# Minibinder mutations against a UTRA domain-containing protein

The target was a UTRA domain-containing protein from Actinacidiphila oryziradicis, possibly just one domain of it. Its binding site ran along a strand from V15 to V22, took in K13, H25 and H37, and included the helix and loop residues from R42 to T47.

Target sequence: MTKLLSPEEVATKRVHLKRLHVVDHRAIGITDSWVAHALVPRLSRRTLIDGSLSRTLQEVYGLVPGDTNNYLEVGAAGSSEARLLNATLDAPLFVVWSVAHLADGRLLETTRTVWLGSRVRFHYTD

Starting minibinder, 89 residues: MSLLDIVKEAGLPLLGMTITHEGNETVVLVRARYRNINVEAKEVIDDDDPDNPEYSVLVTDLDTGRSRRYRLSKLNAEILRAPIDEFAQ

A model of the two together, with the target as the first chain:
Amino acid sequence: MTKLLSPEEVATKRVHLKRLHVVDHRAIGITDSWVAHALVPRLSRRTLIDGSLSRTLQEVYGLVPGDTNNYLEVGAAGSSEARLLNATLDAPLFVVWSVAHLADGRLLETTRTVWLGSRVRFHYTD
Amino acid sequence: MSLLDIVKEAGLPLLGMTITHEGNETVVLVRARYRNINVEAKEVIDDDDPDNPEYSVLVTDLDTGRSRRYRLSKLNAEILRAPIDEFAQ
Repeated sequence: MTKLLSPEEVATKRVHLKRLHVVDHRAIGITDSWVAHALVPRLSRRTLIDGSLSRTLQEVYGLVPGDTNNYLEVGAAGSSEARLLNATLDAPLFVVWSVAHLADGRLLETTRTVWLGSRVRFHYTD
Repeated sequence: MSLLDIVKEAGLPLLGMTITHEGNETVVLVRARYRNINVEAKEVIDDDDPDNPEYSVLVTDLDTGRSRRYRLSKLNAEILRAPIDEFAQ
């Protein structure tokens, strides 16, 4: 992730959130989000609106992403991910990195989302 | 034993989980559903005193809208399940 950020952005203090994505009572993905701490005072003390980070950022803090860059790669589940997803160690993952900036160019959020390769399928058309 | 493990051991169908780290505070929220009862279990950890988390459990009867919050210094599957079963009566 640090290779996707400027040196100033790397040094920025951030709040870290980990969210487990559940479908039919099964965990299928994990999102780690790092939000610029100065933009979101006391985020840890708030209940997310409808469990949504993006909605909370918008409605409580007035923050909406401008540009978002997404990077997809293949990965393998480490021990922590395997435990949370009830999967085997090294289970194949789709890994999505995202970097979002505000319209004025300030870093808002970086995320790493992993999905169990056996439980999701990406669809796109060109 | 993690809060997620406690909820799973209590036999509660999982809806989601959020862990938030800010400063020296970690807040874990697990959401589950049992019959018509919505369950939100929360663990608040001071990272400088991690052996003494604070717990709360909010149960809501979705048919009536009635809810009850339990604040606890200790939580395991048995402790979690008992008030849910009583509330569901």

The binder's first strand paired with the target's strand through backbone hydrogen bonds. Each candidate was built on the template, meaning the best design so far, and compared with it. All structures and binding effects here were computed by a prediction model, not measured in a laboratory.

## 1. L14E+I19L

In the binder's first strand, L14 rested against target V22 and made a backbone hydrogen bond to H25, while I19 paired with the backbone of target K18. The predicted verdict was a severely impaired binder. It had no reliable placement on the target. A charge beside the hydrophobic V22 may have been costly, though I19L could also have contributed.

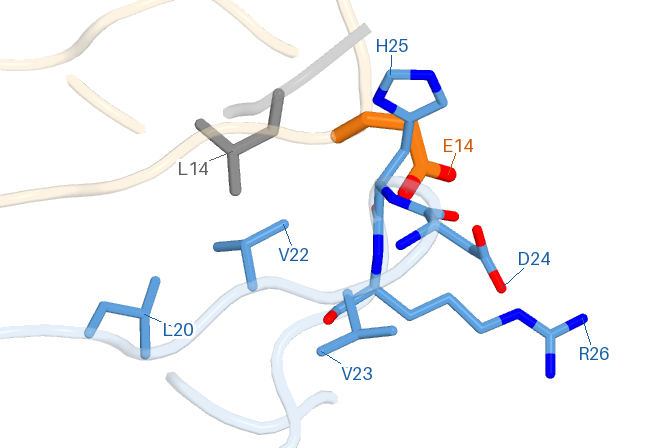
L14E laid onto the template's pose near target V22 and H25, with the old side chain gray, the new one orange and target residues blue. Each close-up shows one of several predicted models, with close polar atoms joined by dashes; a bond that most other predictions lack is treated as absent in the text.

## 2. M17V+I19D+E22Q

Binder M17 and I19 paired with the backbone at target L20 and K18, and M17 also lay against L20. Binder E22 sat among target V15, H37, R42 and S44, hydrogen bonding to H37, S44 and the R42–S44 backbone. This candidate was predicted to grip far worse, and its position was uncertain. Glutamine lacks the charge that suits a row of backbone NH groups, and aspartate favors strands poorly, so either could have mattered.

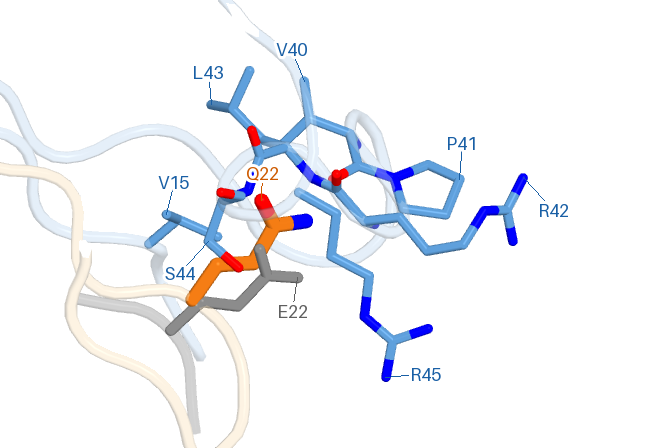
E22Q laid onto the template's pose beside target V15 and R42–S44.

## 3. L4Y+L14Q+E22P

Binder L4, in the first helix, grazed target L20 and L84. L14 covered target V22, and E22 bonded around target S44. The modelled hold was much looser than the template's, with no dependable pose. Proline cannot reproduce glutamate's side-chain hydrogen bonds, and glutamine is more polar than leucine, but their effects were not separated.

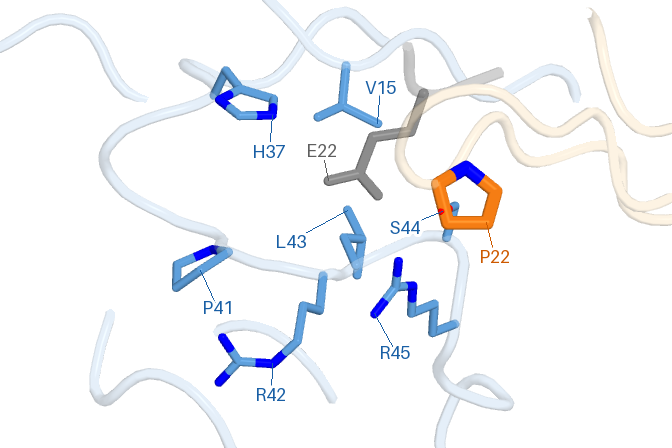
E22P laid onto the template's pose near target H37 and R42–S44.

## 4. L14A

Binder L14 contacted target V22 and bonded through its backbone to H25. The computed effect of alanine on binding was a large reduction, and the model could not place the binder with confidence. Alanine can make the same backbone bond, so this lone mutation suggested that the leucine side chain itself was needed, probably to cover V22.

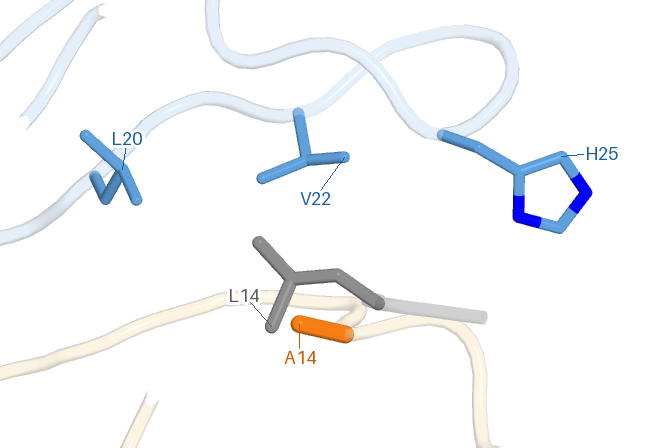
L14A with target L20, V22 and H25.

## 5. L14F+E25F+K42L

Besides L14 against target V22, this candidate changed binder E25, a second-strand residue hydrogen bonded to target S44, and binder K42, a third-strand residue that skimmed target T47. The prediction was a greatly impaired binder without a trustworthy pose. A rigid ring may not have fitted leucine's space, although the other mutations also removed polar groups.

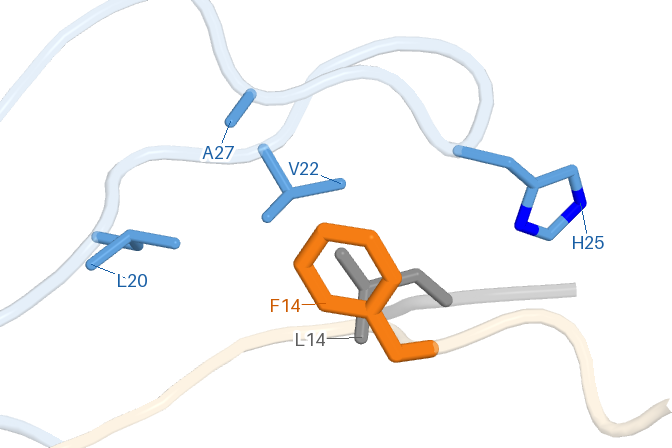
L14F near target L20, V22, H25 and A27.

## 6. G23D

Binder G23, in the loop after the first strand, had no lasting contact with the target. With G23D, the binder was predicted to grip better. The aspartate formed a salt bridge with target K13 and a hydrogen bond to H37. These apparently outweighed the loss of binder H21's side-chain contact with target H16 and binder E25's bond to target S44. This candidate became the template.

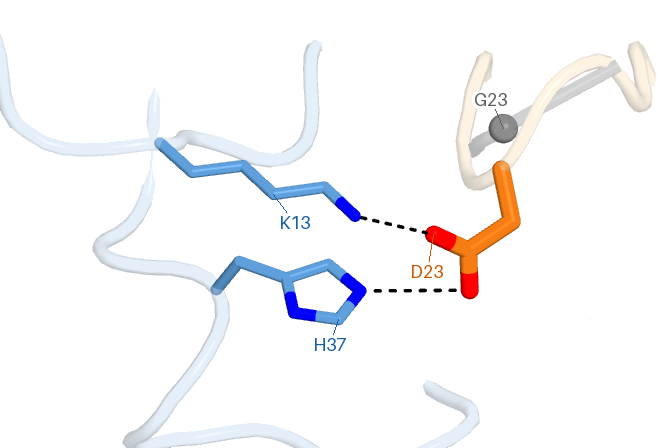
G23D with target K13 and H37.

## 7. L14Y+V27I

Binder L14 lay on target V22, and binder V27, in the second strand, lay on target S44. The predicted hold was far looser, and no convincing pose emerged. Tyrosine may have been a poor match for leucine's shape, but the larger isoleucine could also have crowded S44. The G23D template stayed.

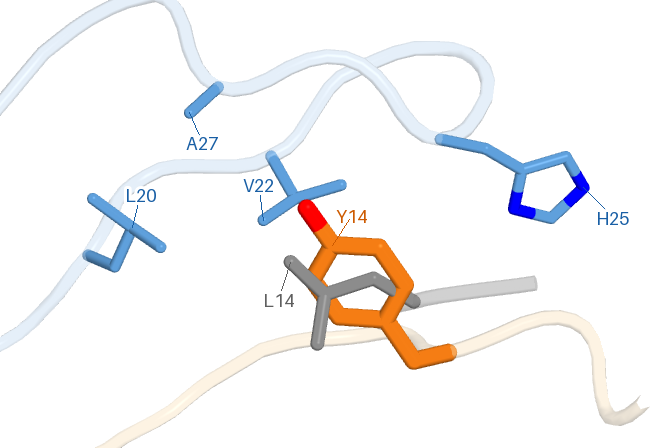
L14Y near target L20, V22, H25 and A27.

## 8. L15D+M17E+L29R

Binder L15 brushed target V22 and H25, M17 paired with and leaned on target L20, and second-strand L29 only just reached target T47. The modelled effect on binding was an improvement.

Binder R29 lay along target R46 and T47 and hydrogen bonded to T47 and the S44 backbone, while D15 and E17 kept their predecessors' contacts. Binder E40 gained a bond to target T47 and H21 regained its contact with target H16, though I19 lost side-chain contact with target K18. Arginine's reach and hydrogen bond donors offered the likeliest explanation, but it was not tested alone. All three mutations entered the template.

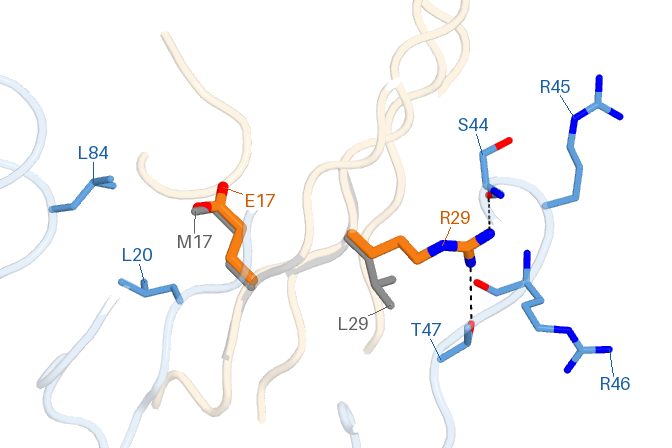
M17E and L29R near target L20 and S44–T47.

## 9. K8L+P13L

Binder K8, in the first helix, made no consistent target contact, and P13 rested on target H25 at the start of the first strand. The predicted verdict was an improved binder. L8 stayed clear of the target and L13 still rested on H25, so the contacts did not explain the gain. Both mutations were carried forward.

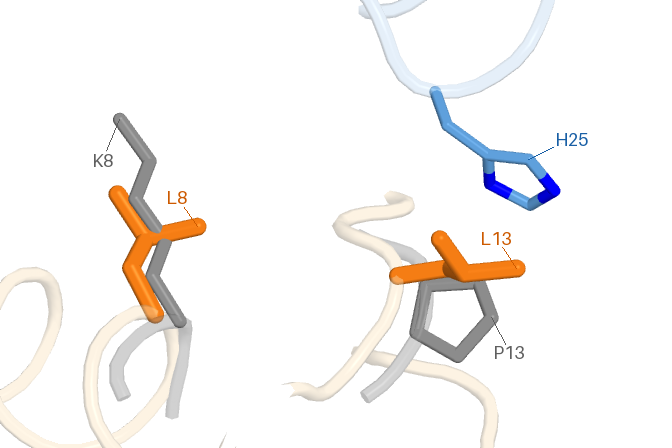
P13L and K8L, with target H25.

## 10. R71P

Binder R71 sat in the fifth strand without any persistent target contact. With R71P, the binder was predicted to grip far better. The proline made no such contact either, leaving the result unexplained at the interface. An effect on the binder's own fold was one possibility. R71P joined the template.

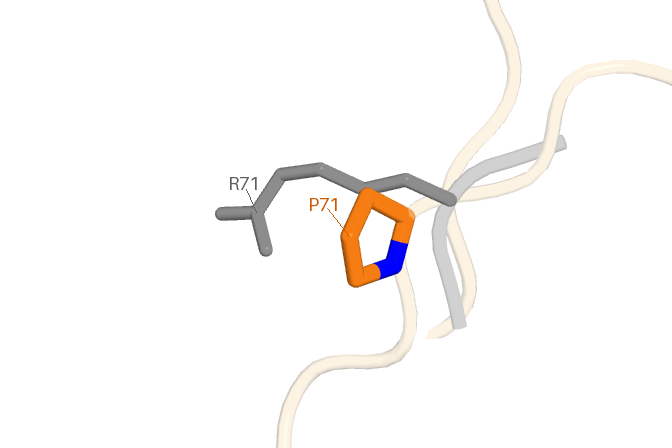
R71P, with no target residue close enough to be drawn.

## 11. D23E+R29W+A77P

Binder D23 formed a salt bridge with target K13. R29 lay along target R46 and T47, by now bonding to T47 and the S44–R46 backbone. A77, in the binder's second helix, had no regular target contact. The computed hold was looser than the template's.

E23 kept the salt bridge and bonded to target H37, but W29 retained only its contact with T47. Binder E22 lost target R42, and binder H21 lost side-chain contact with target H16. Losing arginine's hydrogen bonds plausibly hurt, as might a proline in a helix.

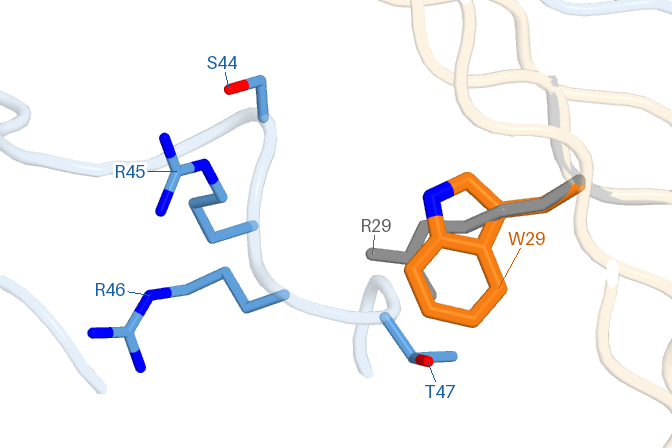
R29W beside target S44–T47.

## 12. L14N+T20K

In the binder's first strand, L14 met target V22, and T20 nestled against target L17 and S44. The predicted effect on binding was a steep reduction, with the placement left in doubt. Asparagine is a small, polar substitute for leucine, and lysine brought length and positive charge near target R46. Either might have disturbed the fit.

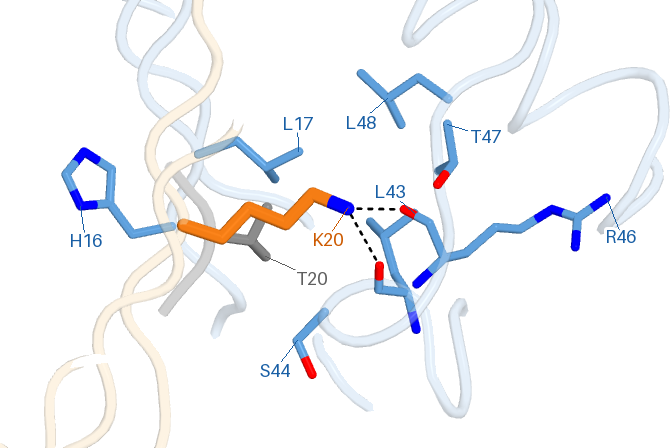
T20K near target L17, S44, R46 and T47.

## 13. E22G

Binder E22 fitted among target V15, H37, R42 and S44, bonding to H37, S44 and the R42–S44 backbone. The modelled verdict was an impaired binder. Glycine kept only a faint contact with S44. Binder D23 traded its salt bridge with target K13 for a bond to S44, while binder V27 and R29 lost their contacts with S44. The glutamate therefore seemed to position its neighbors as well as supply its own bonds.

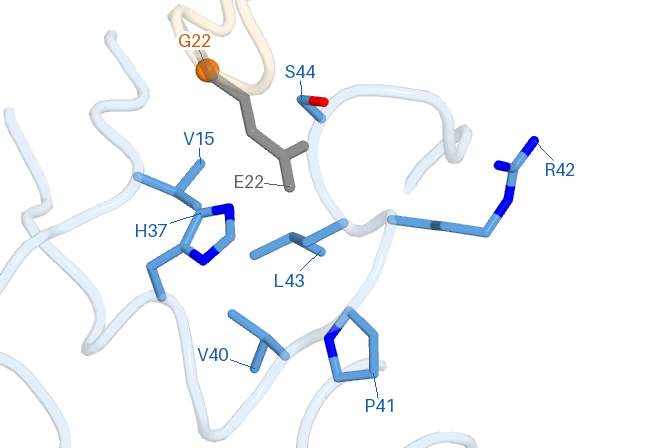
E22G with target V15, H37 and R42–S44.

## 14. L4V+E17Q+R29N

Binder L4 lightly touched target L20 and L84, E17 paired with and lay against target L20, and R29 bonded along target S44–T47. This candidate was predicted to grip much worse. Q17 preserved the L20 contacts, but V4 no longer reached the target, N29 merely grazed T47, and binder E40 lost its bond to T47. Asparagine was probably too short to replace arginine, though the other mutations may have added to the loss.

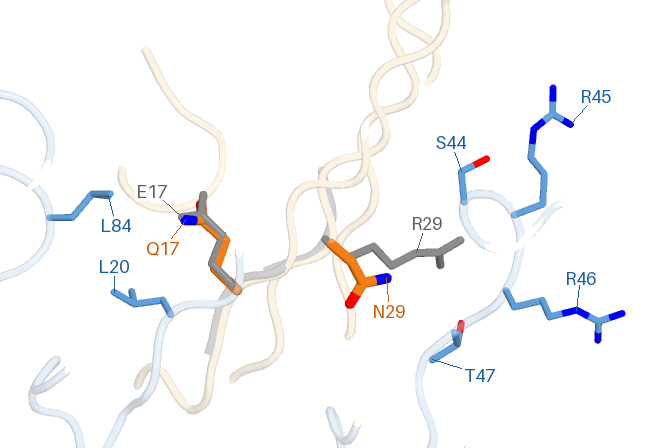
E17Q and R29N near target L20 and S44–T47.

## 15. H21Y

Binder H21, in the first strand, paired with the backbone of target H16 and lay against that residue. The predicted hold was neither appreciably firmer nor looser. Tyrosine kept both interactions, suggesting that either ring could serve. Binder V27's contact with target S44 and R29's bond to the target R45 backbone dropped out at little apparent cost. The template kept H21.

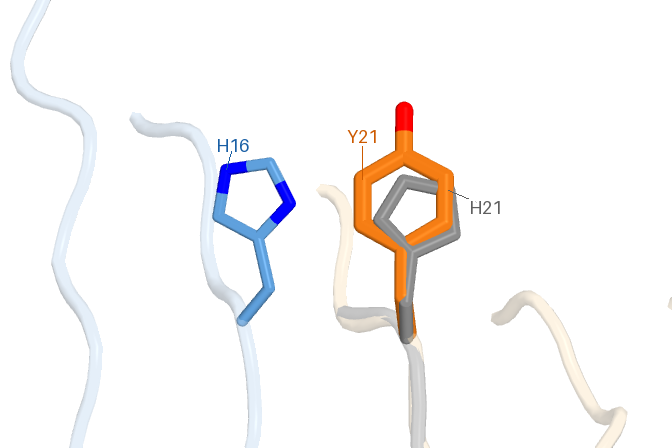
H21Y beside target H16.

## 16. D15Y

Binder D15, in the first strand, hydrogen bonded to target H25 in the current template. The computed effect of tyrosine on binding was a reduction. The ring lay against H25 without that bond, and binder V27 lost contact with target S44. A small hydrogen bond acceptor seemed to suit this histidine better than aromatic bulk.

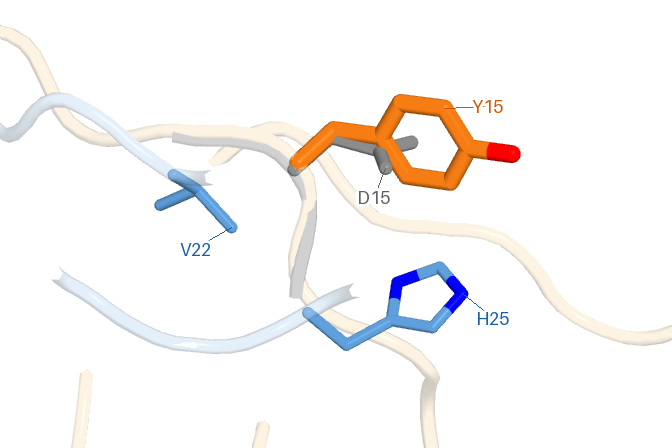
D15Y with target V22 and H25.

## 17. R29Y

Binder R29 stretched along target R46 and T47, bonding to T47 and the S44–R46 backbone. The predicted verdict was an impaired binder. Tyrosine still lay against R46 and T47 but made none of the hydrogen bonds. As a lone mutation, it gave the clearest sign that this spot favored arginine's donors over surface contact alone.

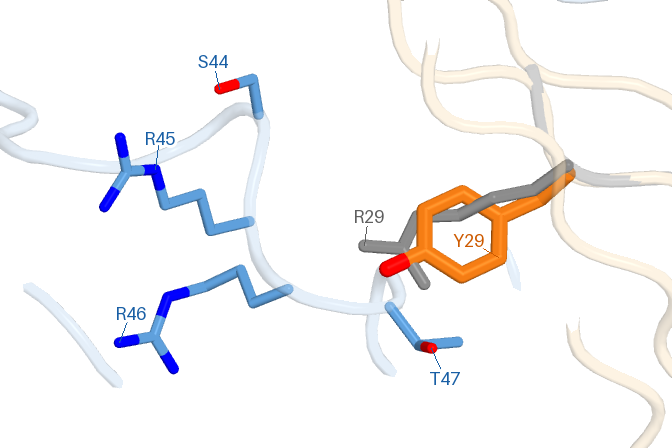
R29Y alongside target S44–T47.

## 18. G16L

Binder G16, in the first strand, made glancing contact with target L20 and V22. With G16L, the binder was predicted to grip worse. Leucine added only a marginal contact with target G51, and binder E40 lost its bond to target T47. The contacts explained little, though the extra bulk may have shifted the strand.

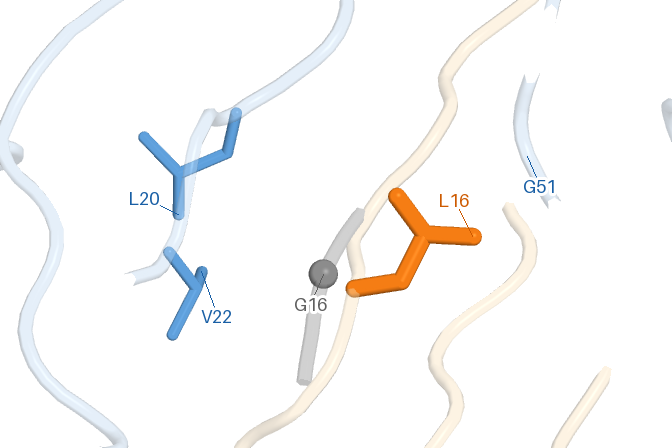
G16L near target L20, V22 and G51.

## The resulting design

The best design was candidate 10, carrying K8L+P13L+L15D+M17E+G23D+L29R+R71P. It was predicted to bind far better than the starting binder, and its interface was modelled with confidence.

Final sequence: MSLLDIVLEAGLLLDGETITHEDNETVVRVRARYRNINVEAKEVIDDDDPDNPEYSVLVTDLDTGRSRRYPLSKLNAEILRAPIDEFAQ

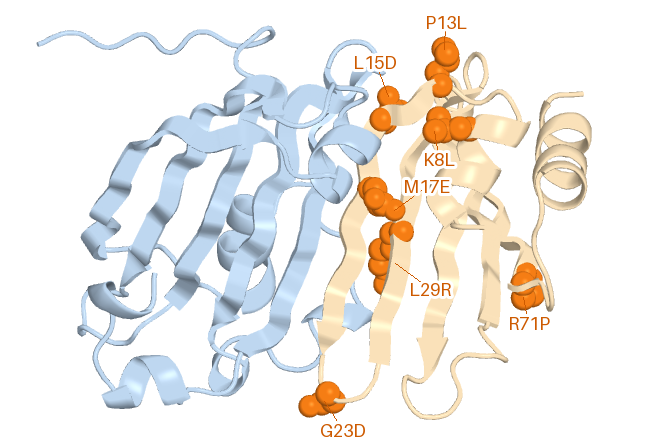
The whole final complex, with the target pale blue, the binder pale orange and side chains that differ from the start as orange spheres.

## What the target wanted from a binder

The predictions favored a binder strand paired with the target's backbone, with positions 17, 19 and 21 meeting target L20, K18 and H16. Methionine, glutamate and glutamine all kept the pairing at 17, and histidine and tyrosine served about equally at 21. At one end of the strand they favored leucine at 14 against target V22. Every candidate that replaced it lost a reliable pose, although only alanine was tested alone.

Polar side chains carried much of the remaining modelled interface. The preferred binder residues were glutamate at 22 for target H37 and R42–S44, aspartate at 23 for target K13, aspartate at 15 for target H25, and arginine at 29 for target S44–T47, with binder E40 also bonding to T47. Proline at 71 and the leucine pair at 8 and 13 were favored for reasons the contacts did not reveal.

The predictions argued against replacing binder L14, removing the side chain at 22, exchanging hydrogen bonds for aromatic bulk at 15 or 29, and putting leucine in place of G16.